Target: alcohol dehydrogenase catalytic domain-containing protein, from *Capnocytophaga*; the sequence may be a single domain of it.
Target sequence: MKAIVIYQAGDAHQLQVEERPIPTLKEGWTLVKVKGFGINRSEIFTRQGHSPSVVFPCILGIECVGVVEATTSPTLRVGQTVVSLMGEMGRAFDGSYAEYTLLPNAQVYPITSSLIEQYRVPVAPEKVFALDEIVAAHQYVESSAGYGKVVVLN
Starting binder, a 92-residue minibinder: SKKKFLKRLRFKDLVKNAKSEKYQTKLIKAVAKDKKEEKELKSLMKKISKQVDKMDTKDFTKEELLDTMGGFFFLLMFLMFDKGGDITEDDD

The predicted pose of the binder on its target:
Amino acid sequence: MKAIVIYQAGDAHQLQVEERPIPTLKEGWTLVKVKGFGINRSEIFTRQGHSPSVVFPCILGIECVGVVEATTSPTLRVGQTVVSLMGEMGRAFDGSYAEYTLLPNAQVYPITSSLIEQYRVPVAPEKVFALDEIVAAHQYVESSAGYGKVVVLN
Amino acid sequence: SKKKFLKRLRFKDLVKNAKSEKYQTKLIKAVAKDKKEEKELKSLMKKISKQVDKMDTKDFTKEELLDTMGGFFFLLMFLMFDKGGDITEDDD
């Protein structure tokens, strides 16, 4: 799978686009096919080395919208749209900056909406990037006086 | 007023009010198609809020937690809304 790995703190160029194995499912966890995520300023601070609990190398990303690819949860189903936020995602375990992410069942929340499409309301993301444009996405957020959300879509 | 609230909705408002239960209720009522969807979205927003409340403040300031929560609500609204079809089909 395409994934964004960081090996050391620094500027946005520290984010490396790599081919990595899809995570192996394990008991208590759900494999999510990532549809999208936003860029958060806390992720920029972590990239810069300001998150003392985070150990590199890792895959960043503290939020996720996606689809269940495989699960050990008795209440989730393959093909179900799910969301996850925070916990140790993109911190103690690899996060959402990838095509797939492995998440603890307890923080995977199904949503009843089956649609993931842009421009549902009068407010739109400030900018949308592809996963392999992650360096540009971070640079945009750092340079922006922006009042909007920057989103990555797979 | 639902349409007026959505037309005036800004990222900064979501961030500022992310933890306000009153604001969350107003947001849910503006975006939900029916009362079943209101209930489901309210349950989801409670789960998200509890997850954010558990975060260790040594790595996150209170401002960063609000920014992340409000930003996540914006992402959900951007990705979840359907202009032309059903967003929930399972009533049973």

Every structure and every effect on binding described here was computed, not measured, and any of them could be wrong.

## Mutant 1: L65->F

Put simply, L65->F was predicted to make this binder stick to the target less tightly. L65 sits on the binder's helix 5, where it packed against the target's M86. The phenylalanine made only slight contact with M86, and the whole binder settled into a shifted pose. Q51 of the binder lost its hydrogen bond to the backbone of the target's L85. New contacts with the target's R120, from V31 and E37, did not make up for this in the prediction. The likely problem is size: a bulky ring may not fit where leucine did. The baseline stayed as it was.

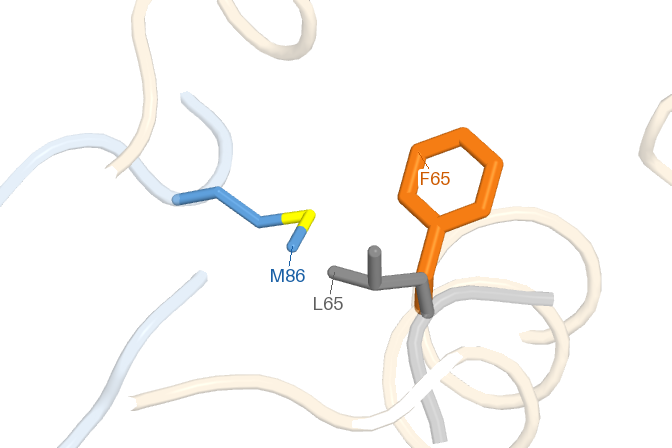
Close-up of L65->F beside the target's M86, with the old side chain in gray, the new one in orange and the target's residues in blue. In every panel, a dashed line is a polar contact in that particular model; the text goes by what most predictions agree on, which may be fewer bonds.

## Mutant 2: D82->N

The D82->N mutant was classified as affinity-neutral, with a predicted strength about equal to the baseline's. D82 lies in the loop just after helix 5 and had no lasting contact with the target. The asparagine side chain formed a hydrogen bond to the backbone of the target's V121. Elsewhere, the binder's L6 came to rest on the target's P122, and K33 formed a salt bridge with the target's E117. These look like gains, yet the prediction hardly moved, and the contacts don't explain why. The baseline was kept.

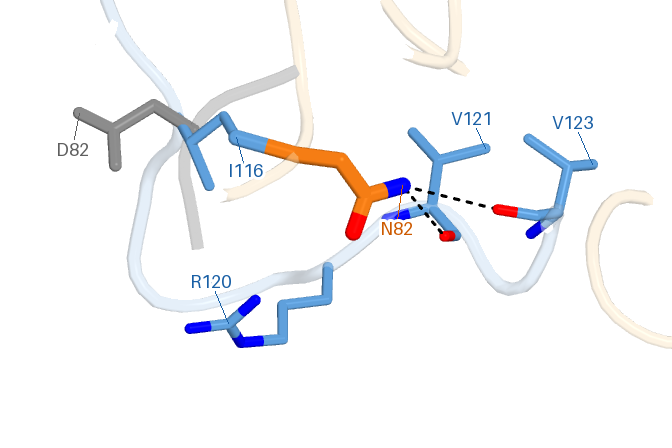
Close-up of D82->N with the target's I116, R120, V121 and V123, the old binder laid onto the new pose.

## Mutant 3: F60->G

The predicted effect of F60->G on affinity was detrimental. F60 is in the loop leading into helix 5, and its ring packed against the target's S42, M86 and R91. Glycine has no side chain to replace that ring, and all that remained was a faint touch on the target's F45. Nearby, the binder's D59 no longer packed against R91, and M55 lost its contact with G87. The loss of a large hydrophobic surface probably accounts for much of the drop. The baseline did not change.

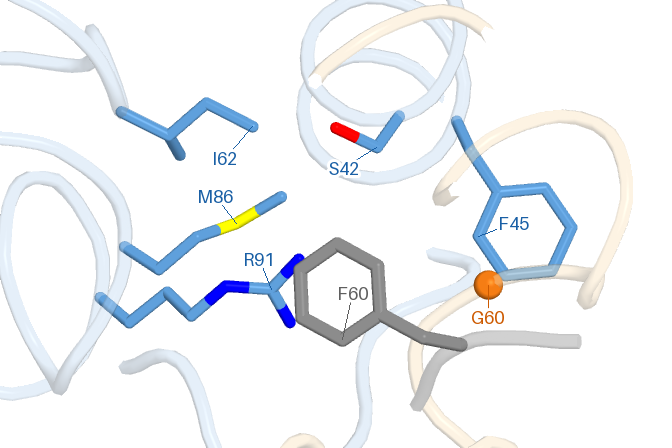
Close-up of F60->G with the target's S42, F45, I62, M86 and R91.

## Mutant 4: F74->Y and M80->R

Entry for the binder carrying both F74->Y and M80->R: impaired, by prediction. Both positions are on helix 5. F74 had packed against the target's V123, A124, P125 and K149. Tyrosine kept the K149 contact, and its side chain hydrogen-bonded to the backbone of V123 and A124. M80 had packed against the target's I111, whereas arginine packed against I116 and came near R120. Two positive charges close together should repel, which may have hurt, but the replacements were made together and their effects can't be separated. Neither was carried forward.

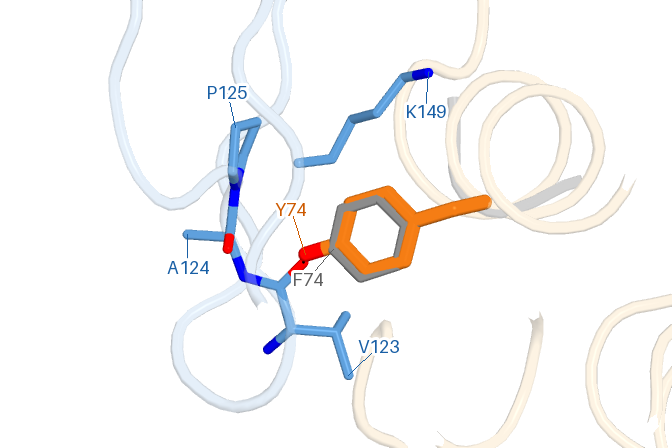
Close-up of F74->Y with the target's V123, A124, P125 and K149.

## Mutant 5: K47->Y

Put simply, K47->Y was predicted to make this binder stick to the target more tightly. K47, on helix 4, had packed only against the target's Y109. The tyrosine kept that contact, added packing against Q107, and used its side chain to hydrogen-bond to the backbone of L85 and Q107. Around it, the binder's E40 gained a hydrogen bond to the target's S114, and the backbone of L44 formed one to Y109. Tyrosine probably suits this spot because it offers both an aromatic face and a polar group. This replacement was carried forward, so the baseline now had Y47.

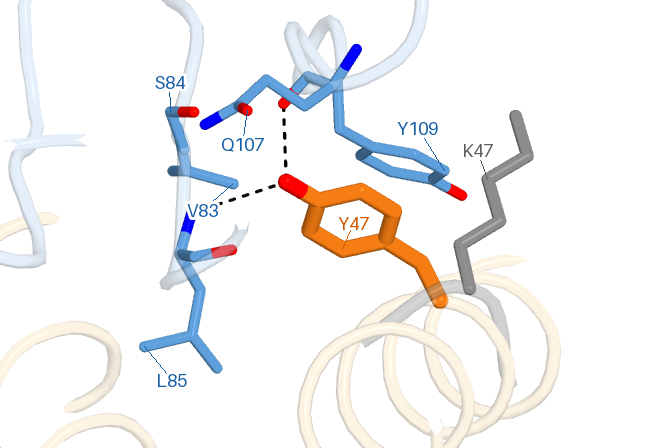
Close-up of K47->Y with the target's V83, S84, L85, Q107 and Y109.

## Mutant 6: L6->S

The L6->S mutant was classified as affinity-reducing in the prediction. L6, on helix 1, packed against the target's P122 in the baseline. Serine hardly reached that proline. The binder's E64, on helix 5, also lost its packing against the target's F45. Serine is smaller and more polar than leucine, so it likely makes a poorer partner for a nonpolar proline. The baseline kept L6.

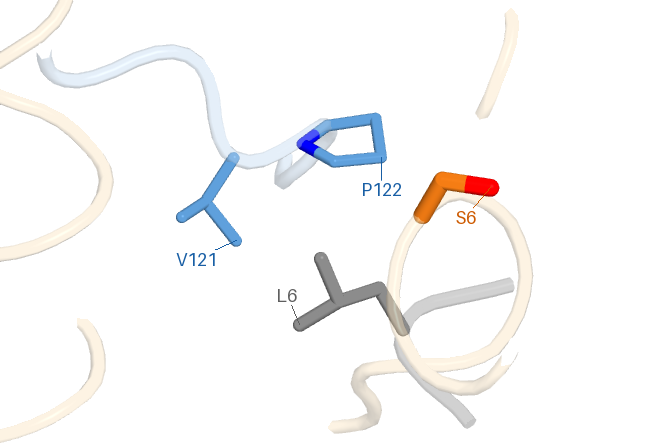
Close-up of L6->S with the target's V121 and P122.

## Mutant 7: E40->M

The predicted effect of E40->M on affinity was detrimental. E40, on helix 4, had hydrogen bonds to the target's T112 and S114 and also packed against T112. Methionine turned to hydrophobic neighbors instead, packing against I111 and L115. The binder's T68 lost its contact with the target's I62. The new packing was reasonable in itself, but methionine can't replace the hydrogen bonds of a charged glutamate, and that is the likeliest cost. E40 remained in the baseline.

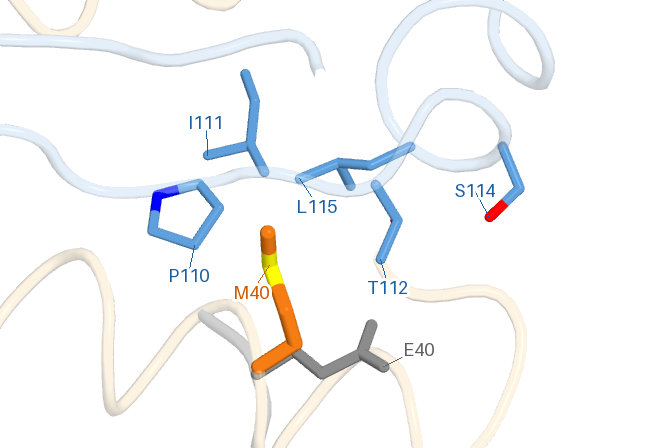
Close-up of E40->M with the target's P110, I111, T112, S114 and L115.

## Mutant 8: L44->M and D59->N

Entry for the variant with L44->M and D59->N: a badly impaired binder, according to the prediction. On helix 4, M44 kept the backbone hydrogen bond to the target's Y109 and the packing there, but lost I111. In the loop before helix 5, D59 had held a salt bridge with the target's R91 and a hydrogen bond to S53. N59 had neither, and only grazed P52. Asparagine carries no charge, so it can't form that salt bridge. This may be the larger loss, though the pair was never split. The baseline was unchanged.

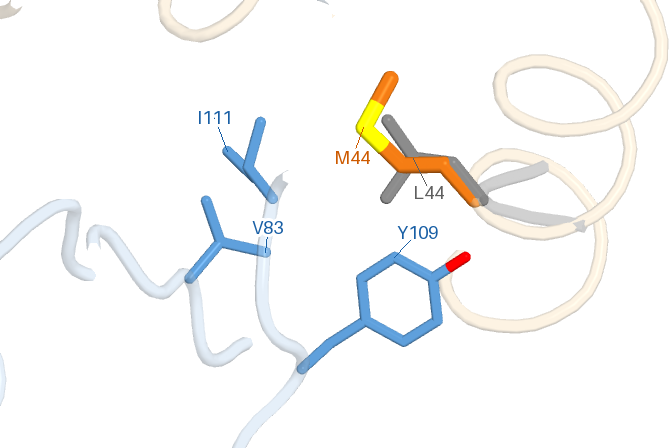
Close-up of L44->M with the target's V83, Y109 and I111.

## Mutant 9: G71->A

Put simply, G71->A was predicted to make this binder stick to the target much less tightly. G71 is on helix 5, just within reach of the target's K149. Alanine packed against that lysine more firmly, so the local contact grew. The losses came elsewhere: the binder's L6 and I87 both let go of the target's P122, and F60 let go of M86. One possible reading is that even one extra methyl group is too much here, and the binder shifts to make room. The baseline kept its glycine.

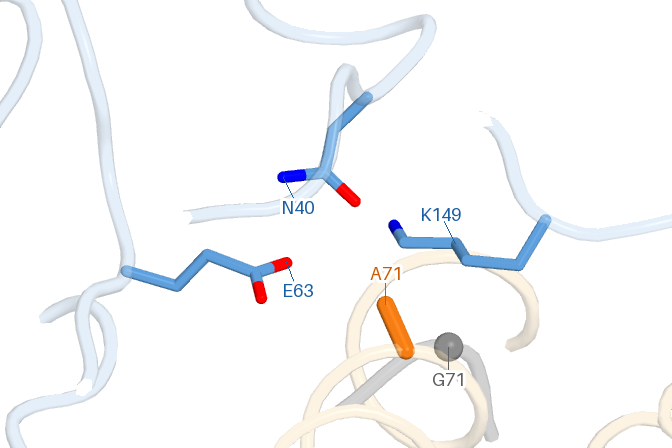
Close-up of G71->A with the target's N40, E63 and K149.

## Mutant 10: M80->F

The M80->F mutant was classified as affinity-enhancing by the prediction. M80 on helix 5 had packed against the target's I111 alone. The phenylalanine packed against V65, T81, V83, I111 and I116, and a backbone-to-backbone hydrogen bond formed with E117. There was a price: E40 lost its hydrogen bonds to T112 and S114, and L6 lost P122. A large hydrophobic ring likely suits a pocket lined mostly with valine and isoleucine. The replacement was carried forward, and the baseline now had Y47 and F80.

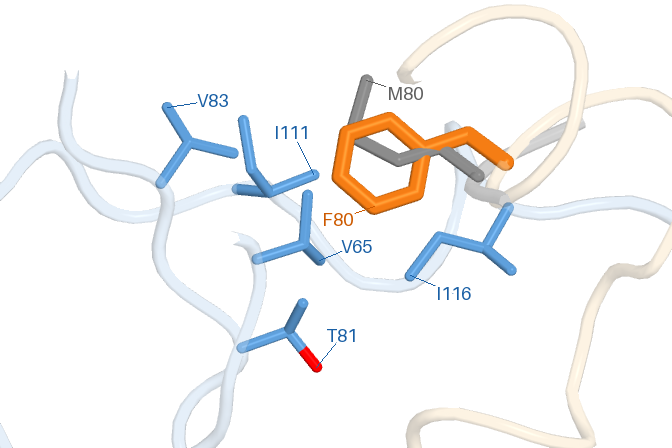
Close-up of M80->F with the target's V65, T81, V83, I111 and I116.

## Mutant 11: L75->V and D91->E

The predicted effect of L75->V with D91->E on affinity was detrimental. L75, on helix 5, had packed against the target's F37, V65 and V151. Valine lost all three and packed against K149 instead. D91, in the loop near the binder's end, had no lasting contact with the target, and neither did E91. The backbone of V31 also lost its hydrogen bond to R120, and F78 lost V123. Valine is shorter than leucine and probably fills the space less well, but the two replacements were not tested apart. The baseline stayed put.

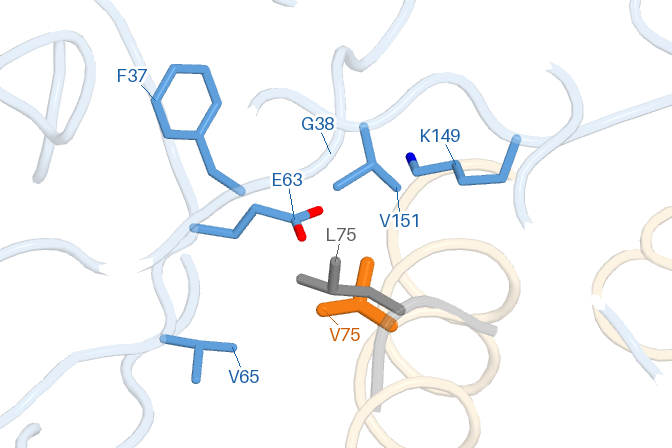
Close-up of L75->V with the target's F37, G38, E63, V65, K149 and V151.

## Mutant 12: L44->F and F81->Y

Entry for the L44->F and F81->Y variant: a severely impaired binder, again by prediction. F44 still packed against the target's Y109 and I111 and added V83, but the backbone hydrogen bond to Y109 disappeared. At the end of helix 5, F81 had packed against L115, R120 and V121, with backbone-to-backbone hydrogen bonds to Y119, R120 and V121. Y81 kept R120 and V121, added P122, and lost those bonds. K33's salt bridge with E117 went too. The extra bulk at 44 or the added hydroxyl at 81 may have disturbed the fit; the data can't say which. Neither was kept.

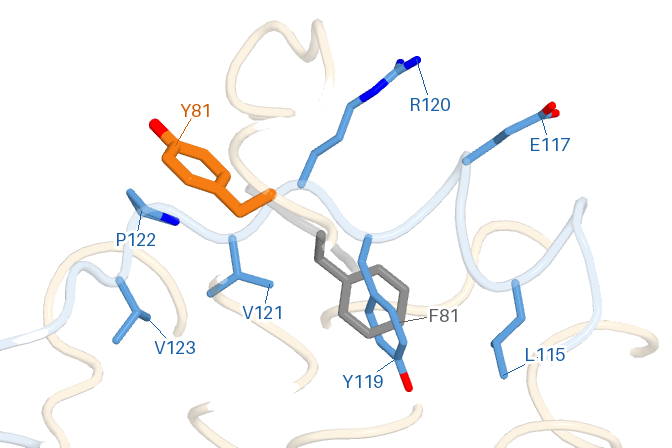
Close-up of F81->Y with the target's L115, E117, Y119, R120, V121, P122 and V123.

## Mutant 13: L44->S and F74->W

Put simply, L44->S plus F74->W was predicted to make this binder stick to the target far less tightly. S44 lost the packing and the backbone hydrogen bond to the target's Y109, keeping only a trace of contact with I111. W74 held on to V123, A124 and K149 but dropped P125. The binder's K33 lost its salt bridge with E117, and V31 its backbone hydrogen bond to R120. Small, polar serine is a plausible culprit among hydrophobic neighbors, although tryptophan's share is unknown. The baseline was untouched.

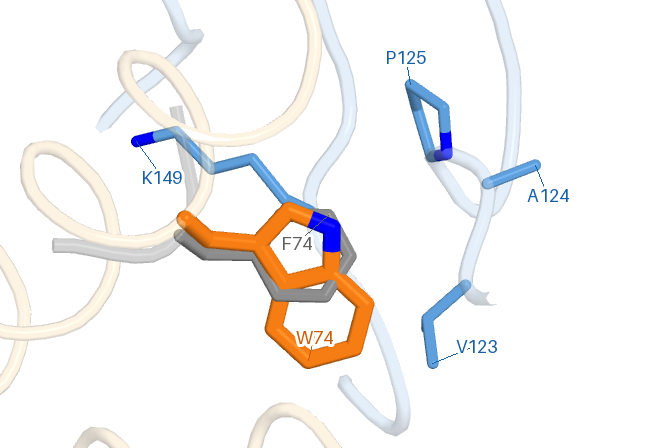
Close-up of F74->W with the target's V123, A124, P125 and K149.

## Mutant 14: F11->A and E37->M

The double mutant F11->A and E37->M was classified as strongly affinity-reducing, as predicted. F11, on helix 2, had packed against the target's Y147, G148 and K149, and alanine left only light touches on the first two. E37, on helix 4, had packed against L115 and formed a salt bridge with R120. M37 kept the packing but, being uncharged, could not keep the salt bridge. K33's salt bridge with E117 was lost as well. Both replacements removed something, so the blame can't be divided. The baseline kept F11 and E37.

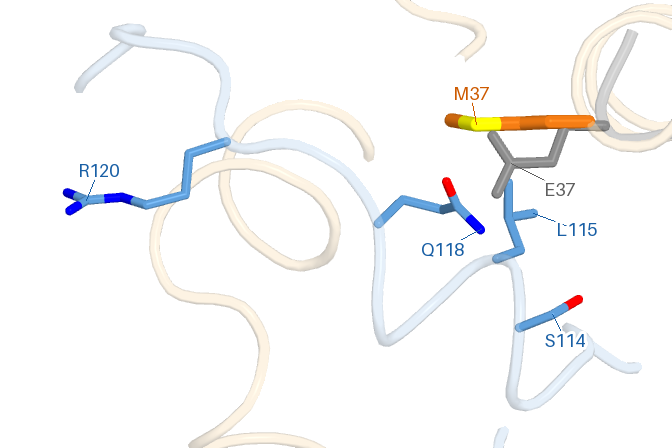
Close-up of E37->M with the target's S114, L115, Q118 and R120.

## Mutant 15: L76->R

The predicted effect of L76->R on affinity was strongly detrimental. L76, on helix 5, only brushed the target's V65 and V83. Arginine packed against V83, but the binder's pose shifted, and M55, F60 and L65 lost contacts with the target's G87 and M86. A charged side chain is probably a poor match for a spot facing two valines. The baseline kept its leucine.

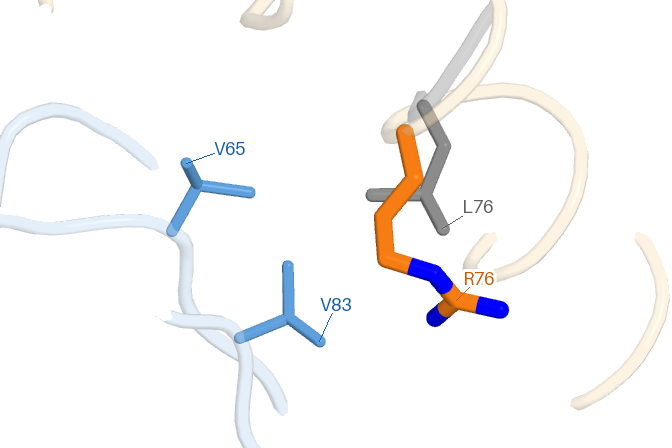
Close-up of L76->R with the target's V65 and V83.

## Mutant 16: F73->I and E89->F

Entry for the F73->I and E89->F variant: an improved binder, by prediction. Position 73, on helix 5, had no lasting contact with the target before or after. E89, in the loop near the binder's end, had none either, but F89 packed against the target's K35, V65, V67 and T81. L76 regained firm packing on V83, while D59 lost its hydrogen bond to S53. A hydrophobic ring beside two valines is a likely source of the gain, though I73 may have contributed. Both were carried forward, giving a baseline with Y47, I73, F80 and F89.

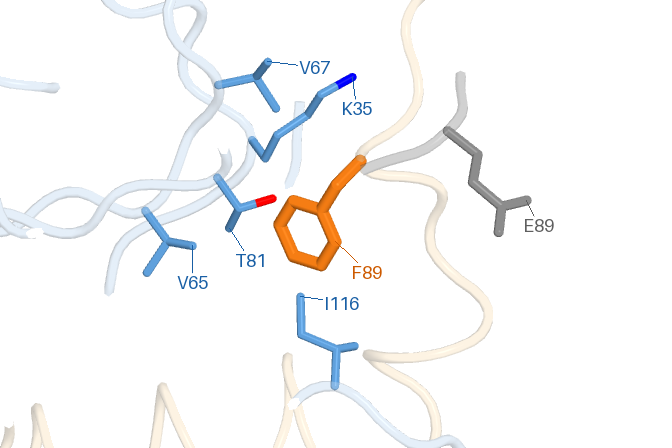
Close-up of E89->F with the target's K35, V65, V67, T81 and I116, the old binder laid onto the new pose.

## Mutant 17: Y47->K

Put simply, Y47->K was predicted to make this binder stick to the target less tightly. This put the starting residue back on helix 4. Lysine still packed against the target's Y109 but lost Q107 and the hydrogen bonds to the backbone of L85 and Q107. S43 also lost its hydrogen bond to Y109, while E40 regained contact with T112. Lysine lacks tyrosine's aromatic ring, which probably matters beside Y109. The baseline kept Y47.

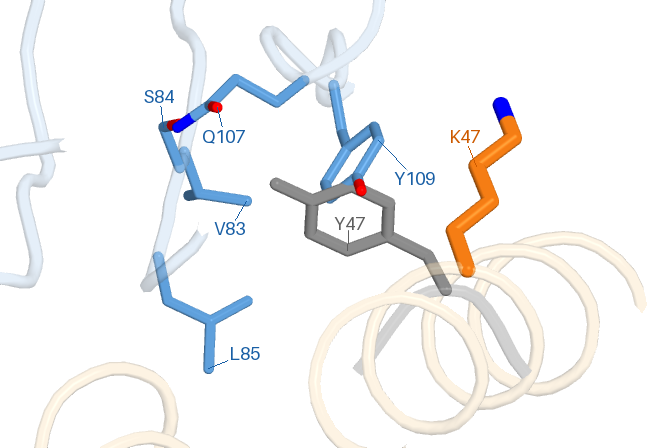
Close-up of Y47->K with the target's V83, S84, L85, Q107 and Y109.

## The best design

The best design overall was the one with K47->Y, M80->F, F73->I and E89->F, predicted to bind far better than the starting binder.

Best design: SKKKFLKRLRFKDLVKNAKSEKYQTKLIKAVAKDKKEEKELKSLMKYISKQVDKMDTKDFTKEELLDTMGGFIFLLMFLFFDKGGDITFDDD

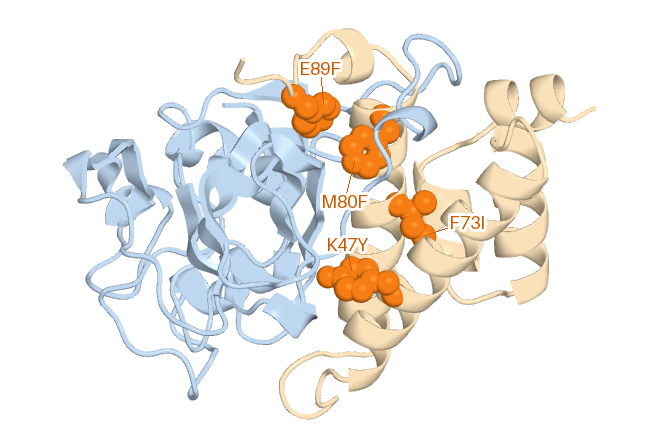
The whole complex, target in pale blue and binder in pale orange, with the side chains that differ from the start shown as orange spheres.

## What this target wants from a binder

The predictions favor a broad hydrophobic face on helix 5, set against the target's valines and isoleucines. Position 80 has the clearest case: phenylalanine helped on its own, while arginine did poorly in a pair. Position 65 favored leucine over phenylalanine, and position 76 favored leucine over arginine, so neither extra bulk nor charge is welcome everywhere. Position 71 favored glycine over even alanine. Leucine at 75 and phenylalanine at 74 and 81 also look worth keeping, but their replacements were only tested in pairs.

On helix 4, position 47 favors tyrosine, which gained when introduced and lost when removed. Position 40 favors glutamate, which can hydrogen-bond to T112 and S114. Leucine at 44 gave way to methionine, phenylalanine and serine in three mutants that all fared much worse, each with a second replacement alongside.

At the edges, the predictions favor leucine at 6 and a large aromatic at 60. A phenylalanine at 89 looks useful, though it arrived together with I73. Charge seems to matter where the target offers a partner: D59 facing R91 and E37 facing R120, both supported only by paired replacements. Position 82 tolerated asparagine without a clear change.

What to avoid, then, is small or polar side chains where hydrophobic ones are buried, positive charge near R120 or the valines, and added bulk where the fit is already close. A new contact is not enough by itself: several mutants gained one and were still predicted to bind worse.